# Mutational analysis of a minibinder against an Archangiaceae outer membrane protein

The target was an outer membrane protein beta-barrel domain-containing protein from Archangiaceae.

Target sequence: MKRLMQAWVLVPWVAMAQGTAAPEKTTPSETESVRVEDRQRNFGAMLAPAVLPDGGSAVAGWVGAPEVGVSYRQGLSGWELGARARFDYLHLSTTVEAVGRWPVWSEGAWAVAPELGLGVTANPGSRYFDALNLRGWFLRVDPALVATWRVVETVAALGTVEVPYDIGLSPGGTWRVKPLAGVGAEIYIGEDLTLSLLGQLGADVFKEVRGVTQSRLGYGARLGLGVRLF

Starting binder: DDDYYYFPFFSPKKRKILREQIDLLKSSFSKVDPKDLPKAIKKLGIITVAFTFSALILIFFGDDDDDDLEKIFSLFKSVVKAVLDDD

Here is the predicted structure of the unmutated complex.
């Protein structure tokens, strides 16, 4: 974990590799075409399955329910590595993850990328807004699949499946799994800004220490902005 | 064409201010010292949160009568300055 996180964070600061890989090799006309293609393929939204070019990076933030958050993605030859932080304001829980994304398939206007998040959730167990909550420190494992369909040059439709697991570390014996399927859209504004919308539904299944397994409707909604940095 | 549709739903003033916010966000990522990783991550996270809120407010709630737009940008600038000056 630490070595993967260090490698991820250090890659953006090796900006000299960026200079050797991309900008000096393009003409002004090709630069405009490459930037348009990058915008279509490597937009800064949280759900882009297209691979940022090696040395490219994007940052995003979102608001919504029940979470707000930020993320960062770095293009690595053939895949992406990033980090994200989420705050669930109904439960006052915070999750920080390293995230890998692999674009395994693309054809025409379609692209599909599995994603894996690994991290930690800290939940103080607040019941101010929701009487059903967990307390503790959790290992977060978040497998996901993202599919996109470029409807027009400026709009992509999204489909997602995400199954975050929180596995209790302290106290042990607690867990939560929240399988969610989602649909949404991304709108590309200018050459480096993305507006994203996502609605998710599914289940929220969890167990407290010495409690019984409970389940309820799982949901999510996000309104986000992404910015392509490089 | 792409230039005509970069900000299709915004007045020229919103486009200008949003561009300035984006440029400030990008320049902030260049100015943070990456060698102190925990501090850099904290600074960039705060700036990204501030950008997200200010830009969304600008996009959906900003009025073309521009005292509100300039106030939103001024607040974002203040956050960036405070974060970058914190050593």
């Amino acid at each position: 974990m630490k070595r993967l996180m260090q490698a991820w964070v250090l890659v953006p600061w090796v900006a000299m590799a960026q200079g050797t890989a991309a900008p000096e090799k393009t003409t002004p006309s090709e630069t405009e075409s490459v930037r348009v293609e990058d915008r279509q393929r490597n937009f800064g939204a949280m759900l882009a399955p297209a691979v940022l070019p090696d040395g490219g990076s994007a940052v995003a933030g979102w608001v919504g329910a029940p979470e707000v958050g930020v993320s960062y993605r770095q293009g690595l030859s053939g895949w992406e590595l990033g980090a994200r932080a989420r705050f669930d304001y109904l439960h006052l829980s915070t999750t920080v993850e390293a995230v890998g994304r692999w674009p395994v398939w693309s054809e025409g206007a379609w692209a599909v990328a599995p994603e894996l998040g690994l991290g930690v959730t800290a939940n103080p167990g607040s019941r101010y807004f929701d009487a059903l909550n967990l307390r503790g420190w959790f290992l977060r494992v978040d497998p996901a699949l993202v599919a996109t369909w470029r409807v027009v040059e400026t709009v992509a439709a999204l489909g997602t499946v995400e199954v975050p697991y929180d596995i209790g570390l302290s106290p042990g014996g607690t867990w939560r799994v929240k399988p969610l399927a989602g649909v949404g859209a991304e709108i590309y504004i200018g050459e480096d800004l993305t507006l994203s919308l996502l609605g998710q539904l599914g289940a929220d299944v969890f167990k407290e220490v010495r409690g019984v397994t409970q389940s309820r409707l799982g949901y999510g909604a996000r309104l986000g902005l992404g910015v392509r940095l490089f | 064409d792409d230039d005509y549709y970069y900000f299709p739903f915004f007045s020229p003033k919103k486009r200008k201010i949003l561009r300035e916010q984006i440029d400030l966000l990008k320049s902030s990522f260049s100015k943070v010292d990456p060698k102190d990783l925990p501090k850099a991550i904290k600074k960039l996270g705060i700036i990204t949160v501030a950008f997200t809120f200010s830009a969304l407010i600008l996009i959906f709630f900003g009025d073309d009568d521009d005292d509100d737009l300039e106030k939103i940008f001024s607040l974002f600038k203040s956050v960036v300055k405070a974060v970058l000056d914190d050593d």

All structures were predicted, and every binding outcome was computed from them rather than measured.

## 1. Y5T+P34K+V49A

Binder loop residues Tyr5 and Pro34 had no stable target contacts, while Val49 in helix 2 grazed target Val70. Introducing Y5T+P34K+V49A increased the predicted affinity, and this variant became the baseline. Thr5 brushed target Tyr188, Ile189 and Gly190, Lys34 found no partner, and Ala49 still grazed Val70. These light contacts did not reveal which mutation helped.

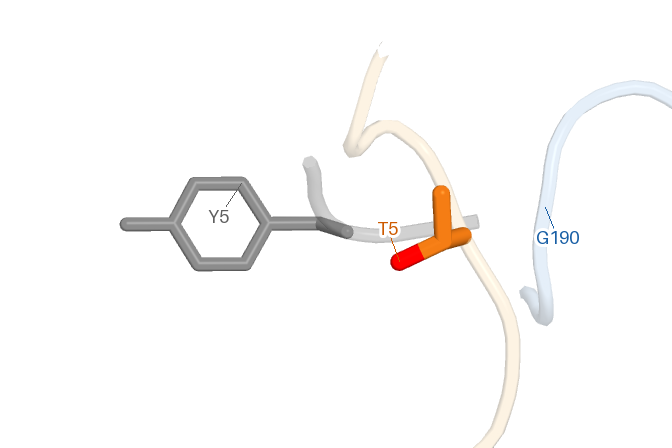
Y5T beside target Gly190, with the old side chain gray, the new one orange and the target blue. Each close-up shows one of several predicted models, with close polar atoms joined by dashes; some don't hold up in repeat predictions, and the text doesn't count them.

## 2. P38R

Pro38, early in binder helix 2, made no lasting contact with the target. P38R was predicted to be a setback. Arg38 also found no partner, and the binder shifted. Proline restricts the backbone and often suits a helix's first turn, so its contribution may have been structural.

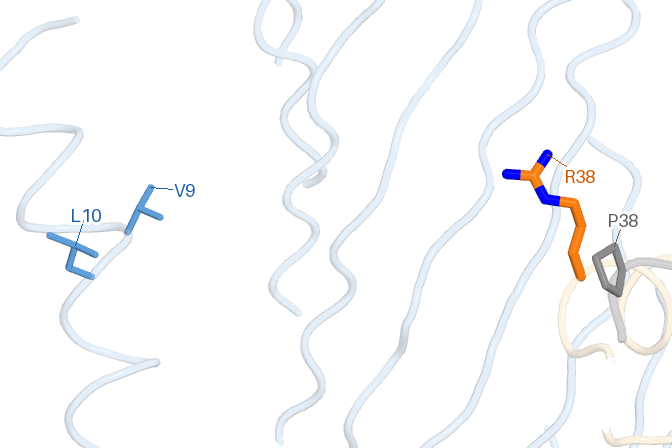
P38R with target Val9 and Leu10.

## 3. Y4I+L37R+A55M

Binder loop residue Tyr4 rested against target Gln40; in helix 2, Leu37 had no partner and Ala55 grazed target Leu225. The Y4I+L37R+A55M variant showed poorer predicted binding. Met55 packed against Leu225, but neither Ile4 nor Arg37 engaged the target, and binder Leu18, Thr48 and Phe51 lost target Leu193, Val59 and Leu225, respectively. Losing the tyrosine or crowding by methionine could each have contributed.

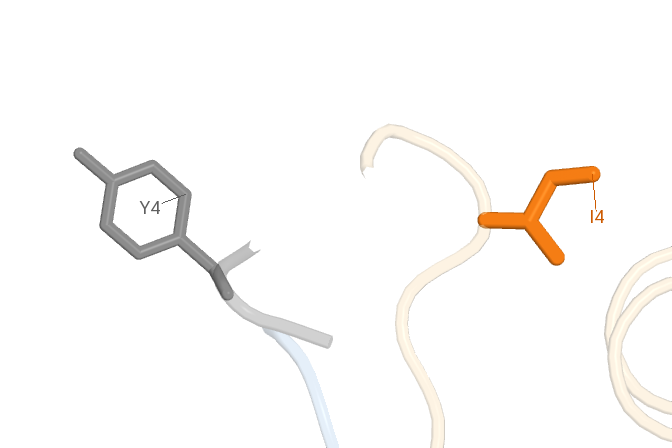
Y4I, with the old binder superimposed on the new pose.

## 4. Y6M+F7D+I22S

In the binder's N-terminal loop, Tyr6 touched target Ile189, and Phe7 touched both Ile187 and Ile189. Ile22 in helix 1 met target Leu193. For Y6M+F7D+I22S, the computed strength of binding shrank sharply, and no reliable pose emerged. Placing aspartate and serine against hydrophobic side chains was plausibly costly, although neither was tested alone.

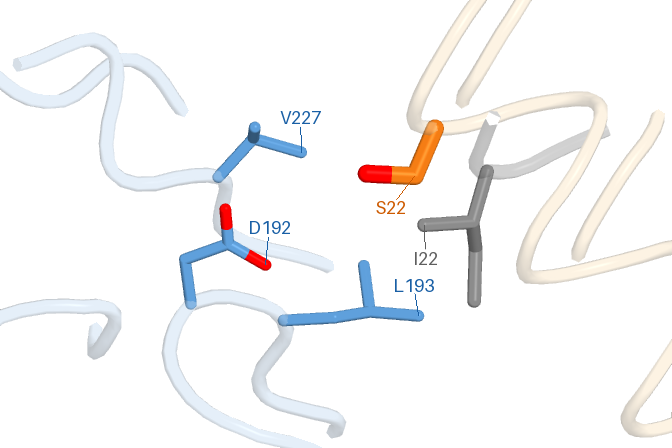
I22S with target Asp192, Leu193 and Val227.

## 5. T5I

Binder Thr5 lightly touched target Tyr188, Ile189 and Gly190. In the model, the T5I mutant looked like a wash, and it was not kept. Ile5 packed against Ile189, suggesting that this residue, already covered by binder aromatics, had little more to offer.

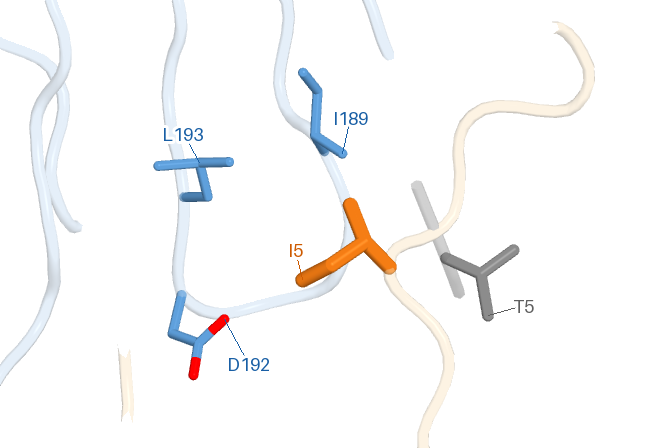
T5I near target Ile189, Asp192 and Leu193, with the old binder superimposed on the new pose.

## 6. D2K+I41M+F51I

Binder Asp2 and Ile41 lacked stable contacts, whereas Phe51 in helix 2 lay across target Leu225 and Val227. The predicted affinity of D2K+I41M+F51I came out behind the baseline. The binder shifted and gained contacts, including Met41 with target Pro12 and Trp13, but Ile51 had no partner and binder Ile59 lost Leu225. Losing the aromatic ring may have outweighed those gains.

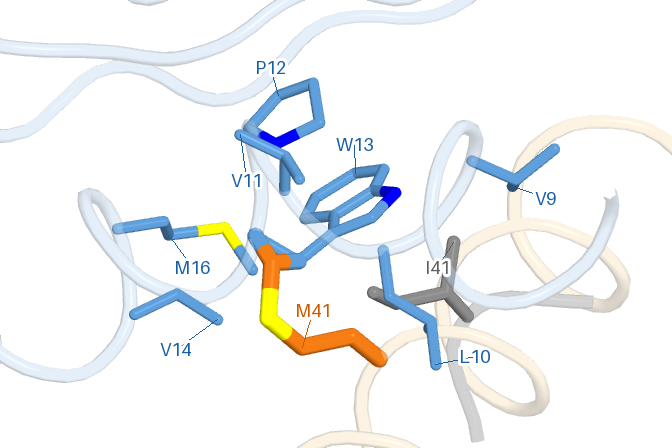
I41M beside target Pro12, Trp13 and their neighbours.

## 7. Y6M+F7L+L37Y

Binder Tyr6 and Phe7 together covered target Ile187 and Ile189, while Leu37 had no partner. Introducing Y6M+F7L+L37Y decreased the modelled affinity. None of the new residues held a target contact. Since methionine and leucine are hydrophobic too, the loop may depend on the size and flatness of its rings.

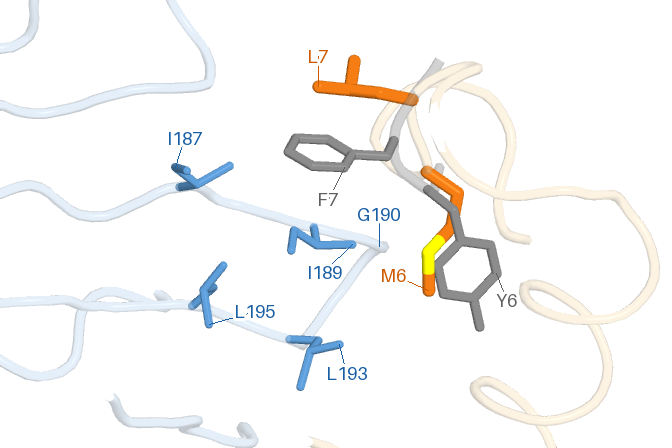
Y6M and F7L with target Ile187, Ile189 and Leu193.

## 8. L18M+I22R+A49Y

Leu18 and Ile22 of binder helix 1 shared target Leu193, and binder Ala49 grazed target Val70. L18M+I22R+A49Y was predicted to be a severe setback. The binder could not be placed with confidence. Arginine may have brought charge into a hydrophobic contact, or tyrosine may have exceeded the space available at position 49.

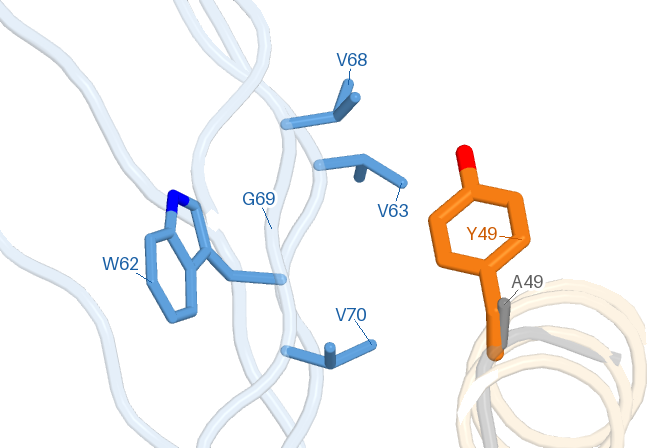
A49Y with target Trp62, Val63 and Val70.

## 9. F7Y+L25A+K26Y

Binder Phe7 contacted target Ile187 and Ile189; in helix 1, Leu25 met target Val227 and Lys26 formed a salt bridge with target Asp192. The F7Y+L25A+K26Y variant showed far poorer predicted binding, without a dependable pose. Alanine lacks leucine's reach and tyrosine lacks lysine's charge, so helix 1 may have lost neighbouring anchors at once.

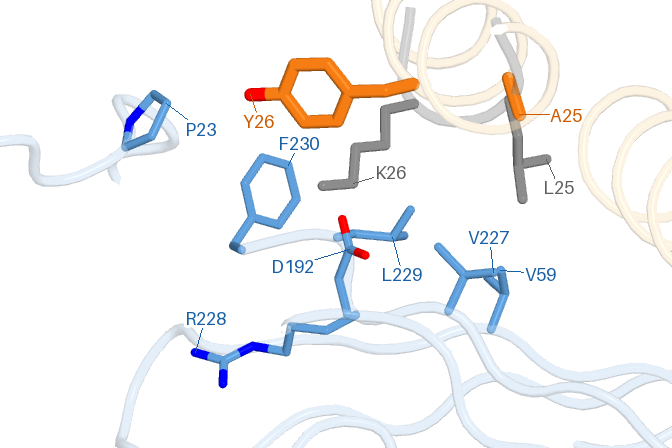
K26Y and L25A near target Asp192, Val227 and Leu229, with the variant superimposed on the earlier pose.

## 10. L44I

Leu44 in binder helix 2 had no persistent target contact. For L44I, the predicted strength of binding roughly persisted, and the baseline was retained. Ile44 likewise had no partner. The pose shifted and binder Phe29 reached target Phe230, without evident benefit.

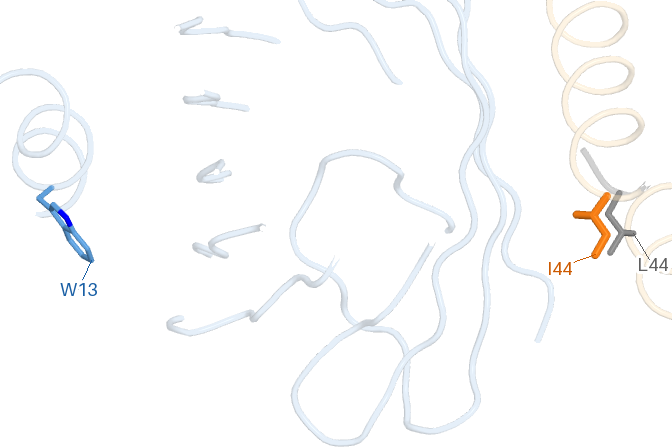
L44I beside target Trp13.

## 11. I22V

Binder Ile22 sat against target Leu193. The I22V mutant looked like an improvement in the model and became the baseline. Val22 kept the Leu193 contact, and binder Lys26 gained packing against target Val227. Trimming one carbon while staying hydrophobic may have let helix 1 settle more closely.

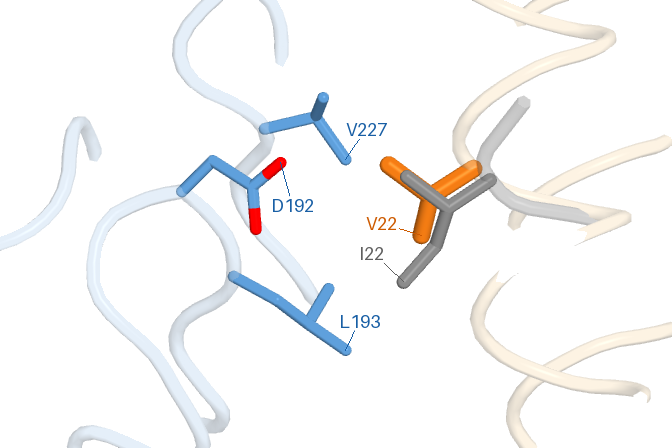
I22V with target Asp192, Leu193 and Val227.

## 12. P38L

Binder Pro38 still lacked a target partner. The computed affinity of P38L came out behind the new baseline. Leu38 made no stable contact, and the binder moved. That charged and hydrophobic replacements behaved alike supported a backbone role for proline.

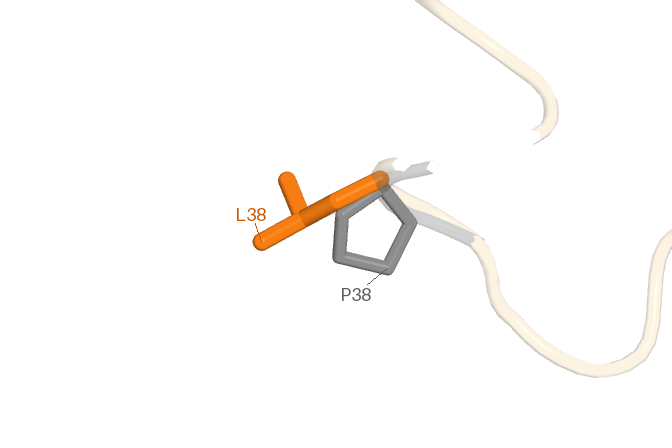
P38L in the binder.

## 13. F10L+V22M+T52R

Binder loop residue Phe10 touched target Ile189, Val22 touched target Leu193, and Thr52 in helix 2 lay over target Gly61 and Trp62. Introducing F10L+V22M+T52R greatly decreased the predicted affinity, leaving no trustworthy pose. Glycine allows a helix to approach closely, which would suit a long, charged arginine poorly, though the other mutations may also have mattered.

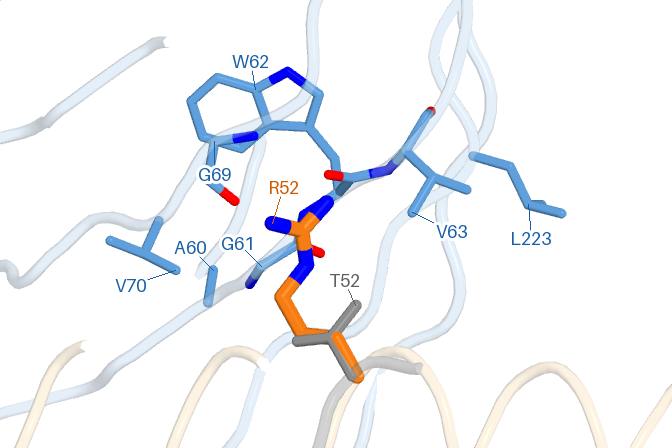
T52R near target Gly61, Trp62 and Val63, with the variant superimposed on the earlier pose.

## 14. I41L+G45Q+L56V

Along binder helix 2, Ile41 met target Trp13, Gly45 grazed target Val70, and Leu56 spanned target Val63, Leu223 and Leu225. I41L+G45Q+L56V was likely a setback, according to the prediction. Leu41 and Gln45 both packed against target Val9 and Trp13, and binder Val22 gained target Val227. However, the shorter Val56 lost Leu225, and binder Asp3 approached the like-charged target Glu191. Either could have offset the added packing.

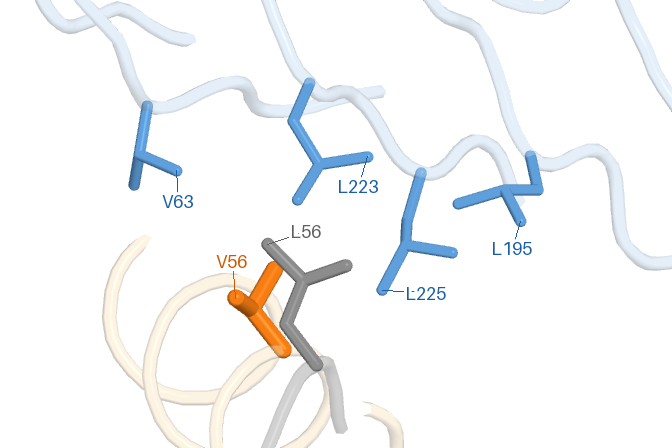
L56V with target Val63, Leu195, Leu223 and Leu225.

## 15. L18E+K26R+A55E

Binder Leu18 touched target Leu193, Lys26 paired with target Asp192 while leaning on Val227, and Ala55 brushed target Leu225. The L18E+K26R+A55E variant showed much poorer modelled binding, and its placement was uncertain. Because arginine preserves the positive charge, the glutamates facing target leucines were the likelier cause.

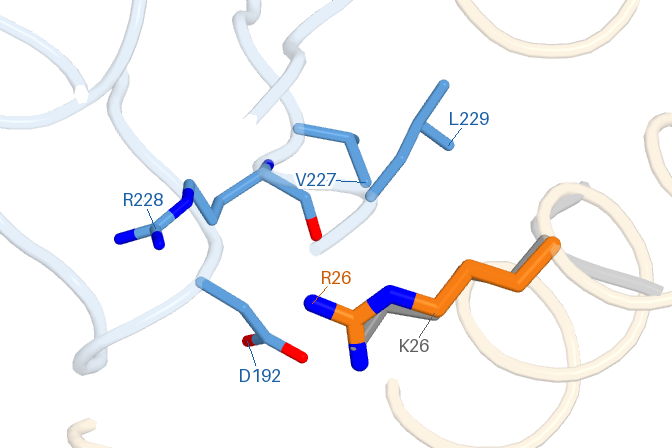
K26R near target Asp192 and Val227, with the variant superimposed on the earlier pose.

## 16. Y4K

In this baseline, binder Tyr4 packed against target Ile189, Gly190 and Leu193 and hydrogen-bonded to Asp192. For Y4K, the predicted strength of binding shrank. Lys4 held no contact and the pose shifted, suggesting that a positive charge could not replace a ring able both to pack and to hydrogen-bond.

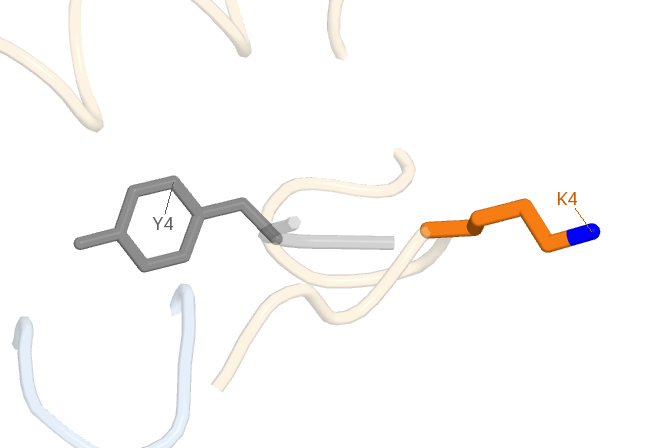
Y4K, with the old binder superimposed on the new pose.

## 17. F53M

Phe53 in binder helix 2 rested on target Val63. The predicted affinity of F53M came out about even with the baseline, which was retained. Met53 only grazed Val63, the pose shifted, and binder Thr52 lost target Trp62. These contacts apparently tolerated some loosening.

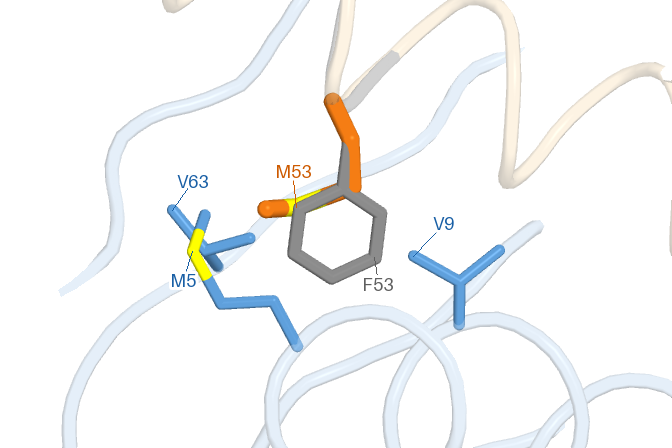
F53M near target Met5, Val9 and Val63, with the old binder superimposed on the new pose.

## Final design and interface preferences

The best design carried Y5T+I22V+P34K+V49A, from rounds 1 and 11. It was predicted to bind far better than the starting binder, with a confidently modelled interface.

Final binder: DDDYTYFPFFSPKKRKILREQVDLLKSSFSKVDKKDLPKAIKKLGIITAAFTFSALILIFFGDDDDDDLEKIFSLFKSVVKAVLDDD

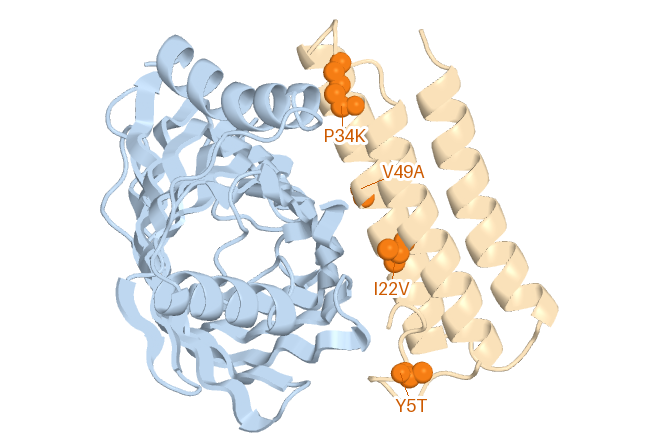
The final complex, with the target pale blue, the binder pale orange and the mutated side chains as orange spheres.

The predictions favored hydrophobic coverage of the target's strands by three parts of the binder. In the N-terminal loop, aromatic residues were preferred: Tyr4, Phe7 and Phe10 gathered around target Ile189, while Tyr6 finally lay against target Glu153 and Thr154. Of these, only Tyr4 was tested alone.

In helix 1, the favored arrangement placed Leu18 and a compact Val22 against target Leu193, Leu25 against target Val227, and Phe29 against target Met16, Val59 and Leu229. Positively charged Arg19 and Lys26 formed salt bridges with target Asp192. In helix 2, a small Thr52 lay over target Gly61, while large hydrophobic Phe51, Leu56, Ile59 and Phe60 covered target Leu195, Leu223, Leu225 and Val227.

The predictions tolerated hydrophobic substitutions at binder positions 5, 44 and 53, but favored keeping Pro38 despite its lack of target contacts. On the less certain evidence of combined mutations, they argued against removing the rings at positions 6, 7 and 51, shortening Leu25 or Leu56, and above all introducing charge at positions 7, 18, 22, 52 or 55, which faced hydrophobic target surface.